# Substitutions in a minibinder against a MerR family regulator

A phenylalanine on a loop offers its aromatic ring at an otherwise largely helical site. It belongs to the target, a MerR family transcriptional regulator from Pseudomonadota. Every structure and binding outcome described here is predicted by computation rather than measured.

Target sequence, possibly one domain of the protein: MYIGRIAALTGCTPKAIRLYESLGLLPEPSRRGTYRFYTPHHVDIVRIIRVAQSAGFKLSELGTVTEEKNRQNRFPLELANAGIEAKRLQVQAQIEALKALDGRLIELKRDINVLFAQPPQPACAT

Starting binder, 93 residues: GGGSNLSKKEKKKLFKKILKILKKILKSKDRKMSDKDREEIMKILLQMVGEPEVIALMFLMYFLILDIGGGKPINKEDLKAAIKEVEKLIKEQ

Folding the sequences together gives this model.
């Protein structure tokens, strides 16, 4: 299939698919004349790349692991574990920052209500 | 979109289908995955795309499919790792 069809099947832009090729994440397609010709394997690979990106992984992180697998001809488990652990630490730091922000918003809401106080009214139940 | 509506029993059955395919490939001389087997595994995994528990298996499958796309036999240790992950997922259901 040509690039328009694989783009439609995967929900990617043609530009995104060509980026995956250039990064070595997607095997170089064969050619029919001057045009790239993609297979169902390419569709499945693109779908997995999109799932990885939706899970918060960067293309550079996938590229690093893929490059090492190609170099040693086996899955680089230690490199992948290190990458996953680094991502977990990054995510935990973001969670702590968001918790701190939520606390500041709670305080802001309270401070605004004190500063611009109307006579206390009973909270409407429900 | 949408989360999986699959029960634990349904997930377990689907993971057992994947396991059967991967073990068949491991026992084969050439360690190649047929188009039919690849499509079956992908069909199962795409039913669970929103579920965090399958992320590791999807990453492992990416590398197995890359081997096939290059005309290479699947690396034996990578295949064993995918089998272990599926066995873990079955136990966790």
């Amino acid at each position: 299939m040509y690039i328009g069809r694989i783009a439609a099947l995967t929900g990617c832009t043609p530009k995104a698919i060509r980026l995956y090729e250039s990064l070595g994440l997607l095997p170089e397609p064969s050619r029919r004349g001057t045009y790239r010709f993609y297979t169902p394997h390419h569709v499945d690979i693109v779908r997995i790349i999109r799932v990885a990106q939706s899970a918060g992984f960067k293309l550079s992180e996938l590229g690093t692991v893929t490059e090492e697998k190609n170099r040693q001809n086996r899955f680089p488990l230690e490199l992948a574990n290190a990458g996953i652990e680094a991502k977990r630490l990054q995510v935990q730091a973001q969670i702590e920052a968001l918790k701190a922000l939520d606390g500041r918003l709670i305080e802001l809401k309270r401070d605004i209500n004190v500063l611009f106080a109307q006579p206390p009214q009973p909270a409407c139940a429900t | 979109g949408g989360g999986s509506n699959l029960s634990k029993k349904e997930k377990k059955k689907l993971f057992k289908k994947i396991l059967k395919i991967l073990k068949k490939i491991l026992k084969s001389k050439d360690r190649k995955m047929s188009d039919k087997d690849r499509e079956e595994i992908m069909k199962i995994l795409l039913q669970m795309v929103g579920e965090p528990e399958v992320i590791a298996l999807m990453f492992l499958m990416y590398f197995l499919i890359l081997d096939i796309g290059g005309g290479k036999p699947i690396n034996k240790e990578d295949l064993k790792a995918a089998i272990k992950e599926v066995e873990k997922l079955i136990k966790e259901q």

Binder helix 3 initially lays F59, Y62 and F63 against a mostly hydrophobic surface that includes target I48, F57, L62 and F75. Helices 2 and 4 add salt bridges to target D44 and K69, respectively. All substitutions are in the binder, and each variant is compared with the parent sequence, the best design so far.

## L46E and I65L

What do L46E in helix 2 and I65L in helix 3 achieve? The variant ranks about the same and is not kept. E46 forms a salt bridge with target R47 but sits near the like-charged target D44, so attraction and repulsion may cancel. L65 keeps the contact with target I45 and adds H41 and D44.

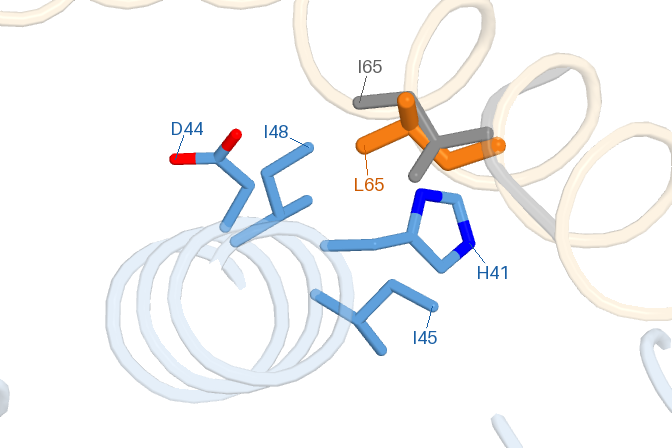
I65L, with the old side chain gray, the new one orange, and target H41, D44, I45 and I48 blue. Here and below, any dashes link polar atoms that lie close in one sampled model; the description keeps to bonds found in a majority of the models.

## L66E and D78S

How does the binder fare with L66E in helix 3 and D78S in helix 4? It ranks far worse, with no reliable placement on the target. L66 had rested on target P27, and D78 had paired with target K69. A charge beside proline and a lost salt bridge could each be costly.

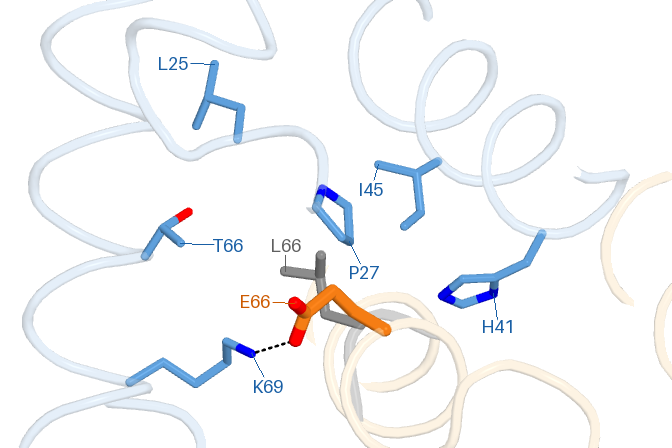
L66E, with target L25, P27, I45 and T66.

## R38K and I55H

What follows from R38K in helix 2 and I55H in helix 3? The pair ranks far worse, and the binding mode becomes uncertain. R38 had bonded to target H41 and D44, an arrangement lysine may not reproduce despite its matching charge. I55 only grazed target A55, but its replacement could also matter.

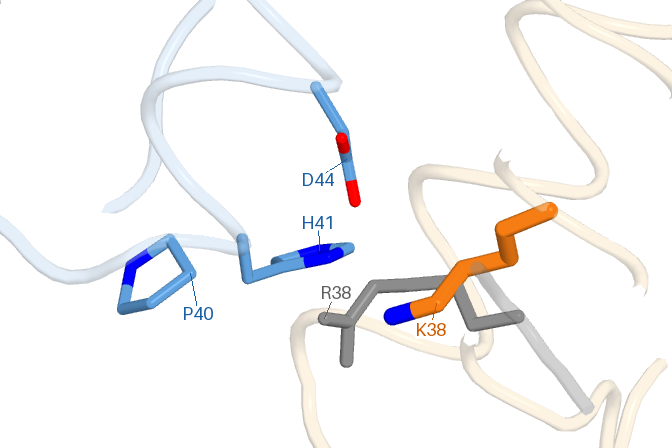
R38K, with target P40, H41 and D44.

## F59Y and L66R

Do F59Y and L66R, both in helix 3, help? Yes, the variant ranks better and becomes the parent sequence. Y59 stays against target F57 and L62 while trading A52 for F75. R66 retains leucine's contact with target P27 and hydrogen-bonds to the backbone of target G24 and L25. Arginine's long reach and donor groups plausibly suit this loop's carbonyls, though either substitution could supply the gain.

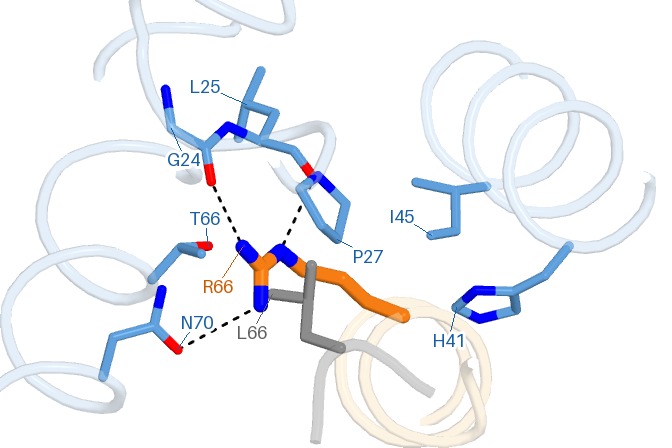
L66R, with target G24, L25, P27 and T66.

## M58L, Y59F and I68A

What if helix 3 takes M58L, Y59F and I68A? The result ranks worse. L58 holds target V51 but loses methionine's contact with target A55, while F59 adds target I84. Elsewhere, binder Y62 switches its hydrogen bond from target T66 to L25, and binder R66 releases target G24. These rearrangements may outweigh the added packing.

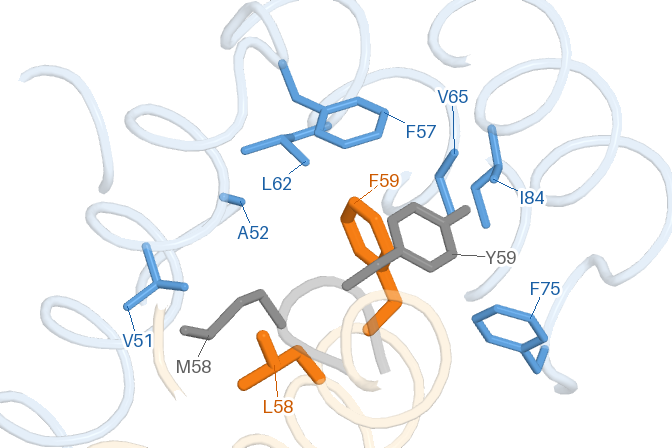
Y59F and M58L, with target V51, F57, L62, F75 and I84.

## M58L and G71A

How does M58L do alongside the loop substitution G71A? This variant ranks far worse. L58 again misses target A55, and position 71 has no lasting target contact in either form. The contacts hardly explain so large a drop; the loop may need glycine's flexibility.

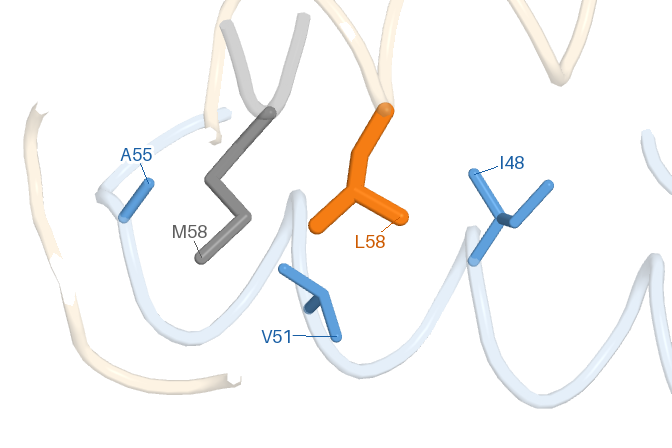
M58L, with target I48, V51 and A55.

## Y62R, F63M and R66Q

Where do Y62R, F63M and R66Q in helix 3 leave the design? It ranks far worse and cannot be docked with confidence. Y62 had covered target I48, I49 and L62, and F63 had covered target V65, T66 and F75. Removing both rings probably hollows out the interface, and glutamine may fall short of the target loop that R66 reached.

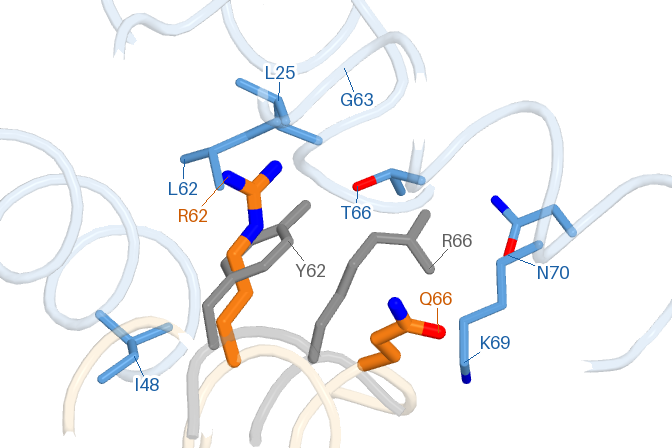
R66Q and Y62R, overlaid on the parent's pose, with target L25, I48, L62 and T66.

## Y59F and R66V

What comes of combining Y59F with R66V? The combination ranks far worse, and the binder shifts on the target. F59 returns to target A52 and leaves F75. V66 touches target I45, but its short, nonpolar side chain cannot replace the hydrogen bonds to target G24 and L25, a likely part of the cost.

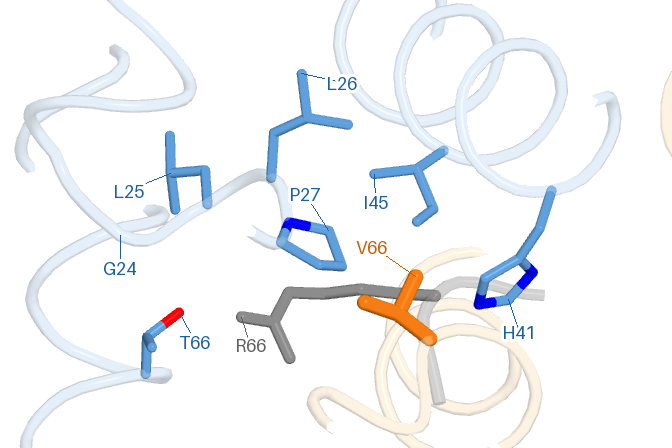
R66V, with target G24, L25, P27 and I45.

## V49I, E51D and I68A

What happens when the loop substitutions V49I and E51D join I68A? The variant ranks better, and all three carry forward. Binder I49 settles against target V51, which the smaller valine only brushed. Position 51 still has no stable contact, and position 68 still just grazes target H41. The added packing is a plausible cause, though it is not tested alone.

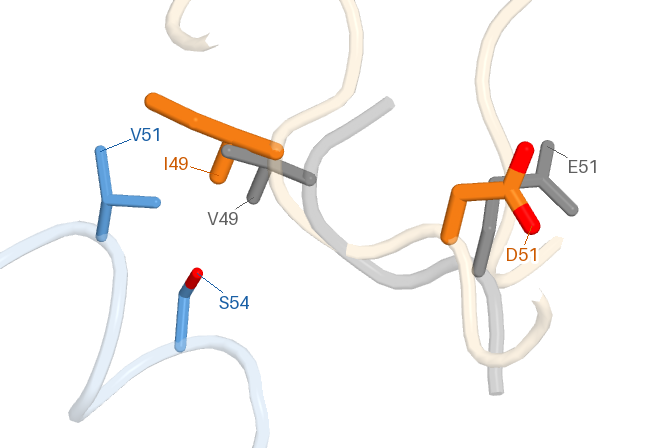
V49I and E51D, with target V51 and S54.

## R38N, L46E and M61W

Do R38N and L46E in helix 2, with M61W in helix 3, help? No, together they rank far worse. E46 pairs with target R47 and W61 presses against target I48, but N38 offers target D44 only a hydrogen bond where arginine made a salt bridge. That loss, or tryptophan's bulk, may outweigh the new contacts.

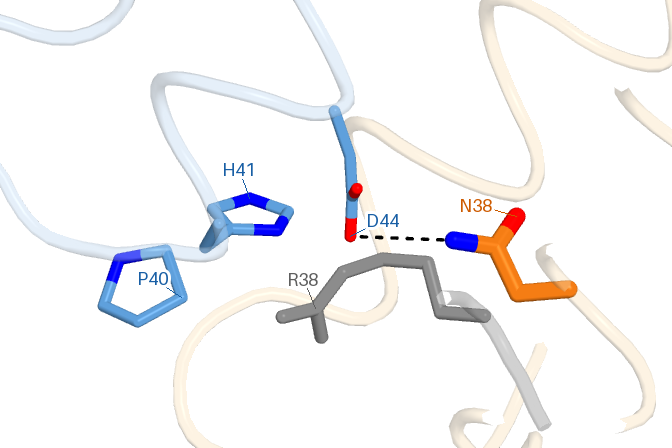
R38N, with target P40, H41 and D44.

## L45A and I65M

How do L45A in helix 2 and I65M in helix 3 perform? They rank far worse, yielding no dependable complex. I65 had lain against target D44 and I48, with its backbone bonded to target H41. L45 scarcely met target I48, so any harm from shortening it may lie within the binder's own fold.

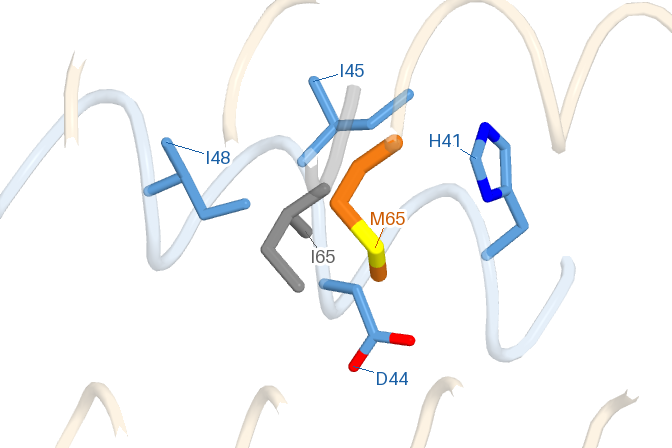
I65M, with target H41, D44, I45 and I48.

## M58Y, I65T and R66N

What is the effect of M58Y, I65T and R66N in helix 3? The design ranks far worse, with its placement unresolved. Tyrosine may crowd target V51 where methionine fitted, threonine offers target I48 less nonpolar surface, and asparagine is probably too short to bond to target G24 and L25.

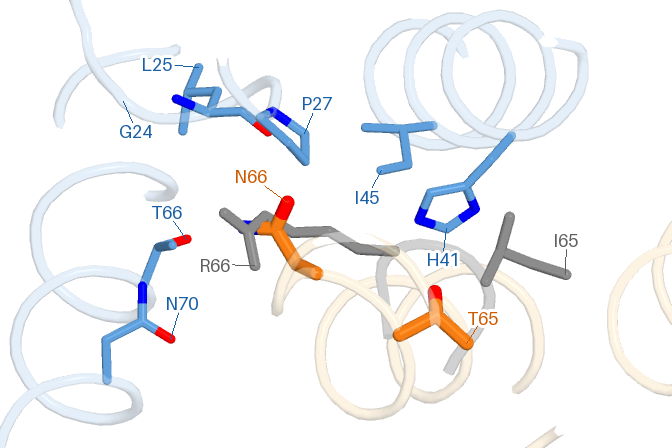
R66N and I65T, with target G24, L25, H41 and I45.

## I65M and A68S

What does I65M do when paired with A68S? The variant ranks worse. M65 keeps target I48 but loses the packing on target D44 and the backbone bond to H41. Binder R66 also loses its backbone bond to that histidine, while S68 remains as peripheral as alanine. Methionine may seat this end of the helix less well.

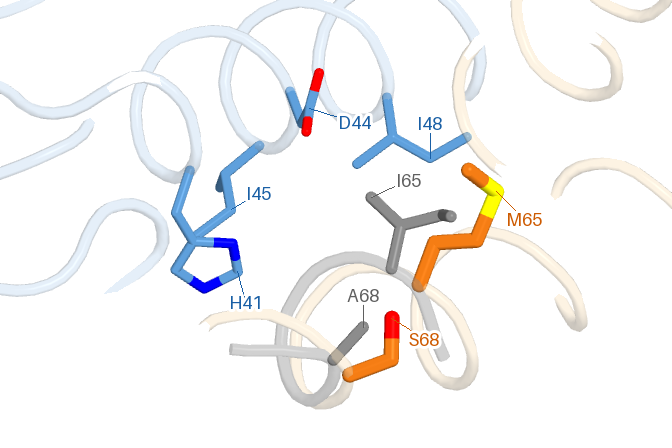
I65M and A68S, with target H41, D44, I45 and I48.

## R38E, Y59R and R66N

How does the binder respond to R38E, Y59R and R66N? It ranks far worse, and no trustworthy pose emerges. In the parent's arrangement, E38 would face the negative target D44, and R59 would bring charge among target F57, L62 and F75. N66 would probably forfeit arginine's bonds to the target loop. Any of these could contribute.

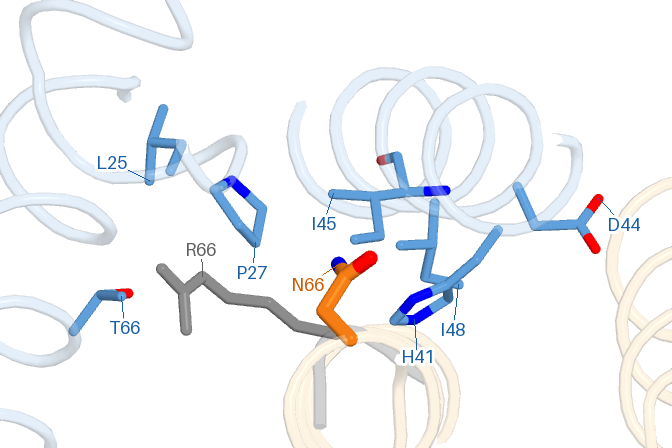
R66N, overlaid on the parent's pose, with target L25, P27, I45 and T66.

## G69Q and N75F

What about the loop substitutions G69Q and N75F? This variant ranks better and becomes the parent sequence. Glycine hardly reached target H41, whereas Q69 lies against target P27, H41 and I45. Binder F75 meets target N73, where the parent's asparagine had no steady contact. Both larger side chains appear to extend the interface, although a few helix 3 contacts are lost.

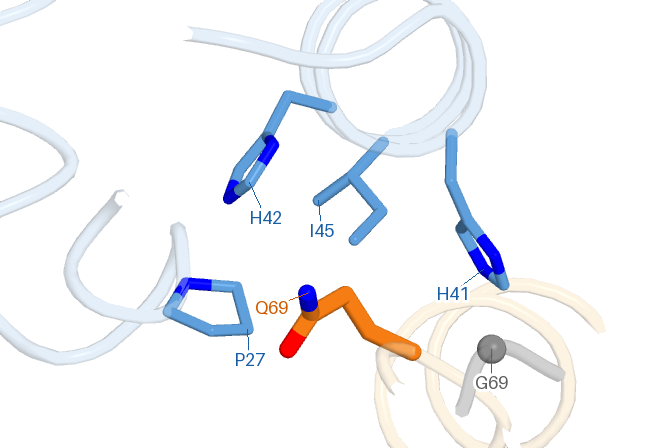
G69Q, with target P27, H41, H42 and I45.

## R66I and Q69D

Where does a variant with R66I and Q69D stand? It ranks far worse. D69 keeps glutamine's packing and adds hydrogen bonds to target H41. I66, however, retains only target I45, giving up G24, L25, P27 and T66. Losing arginine's hold on the target loop seems the likelier cause.

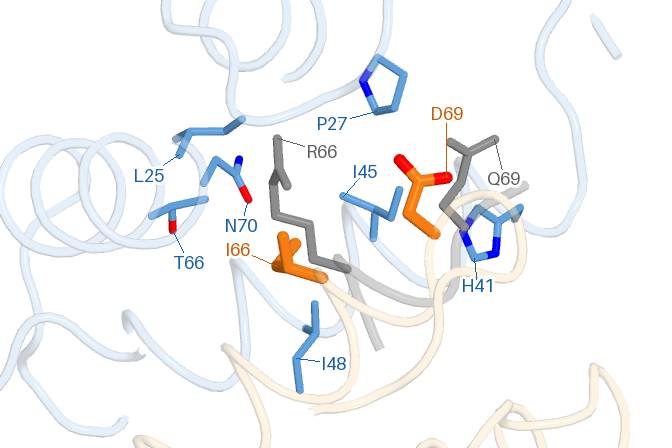
R66I and Q69D, with target L25, P27, H41 and I45.

## What this target wants from a binder

The best design carries V49I, E51D, F59Y, L66R, I68A, G69Q and N75F. It ranks far better than the start, and its interface is predicted with confidence.

Final sequence: GGGSNLSKKEKKKLFKKILKILKKILKSKDRKMSDKDREEIMKILLQMIGDPEVIALMYLMYFLIRDAQGGKPIFKEDLKAAIKEVEKLIKEQ

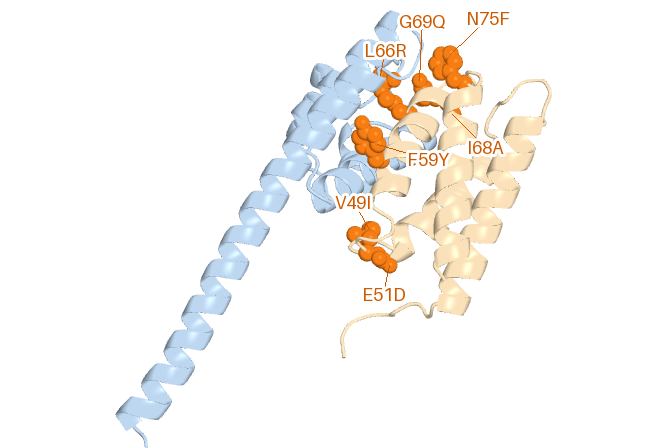
The whole final complex, with the target pale blue, the binder pale orange and side chains that differ from the start as orange spheres.

The predictions favor an aromatic core on binder helix 3: Y59 against target F57, L62 and F75, Y62 against target I48 and I49, and F63 against target V65 and F75. Around it they favor arginine at binder position 66, bonding to the backbone of target G24 and L25, and at 38, pairing with target D44. Binder D67 and D78 supply acidic partners for target K69.

At the edges, the favored design places hydrophobic I49 and M58 on target V51, Q69 across target P27, H41 and I45, and its own F75 on target N73. Isoleucine or leucine appears to suit binder position 65.

The predictions argue against replacing either arginine, putting charge in place of the core rings, exchanging M58 for leucine or tyrosine, or using methionine or threonine at 65. Because the substitutions come in groups, each of these preferences remains an inference.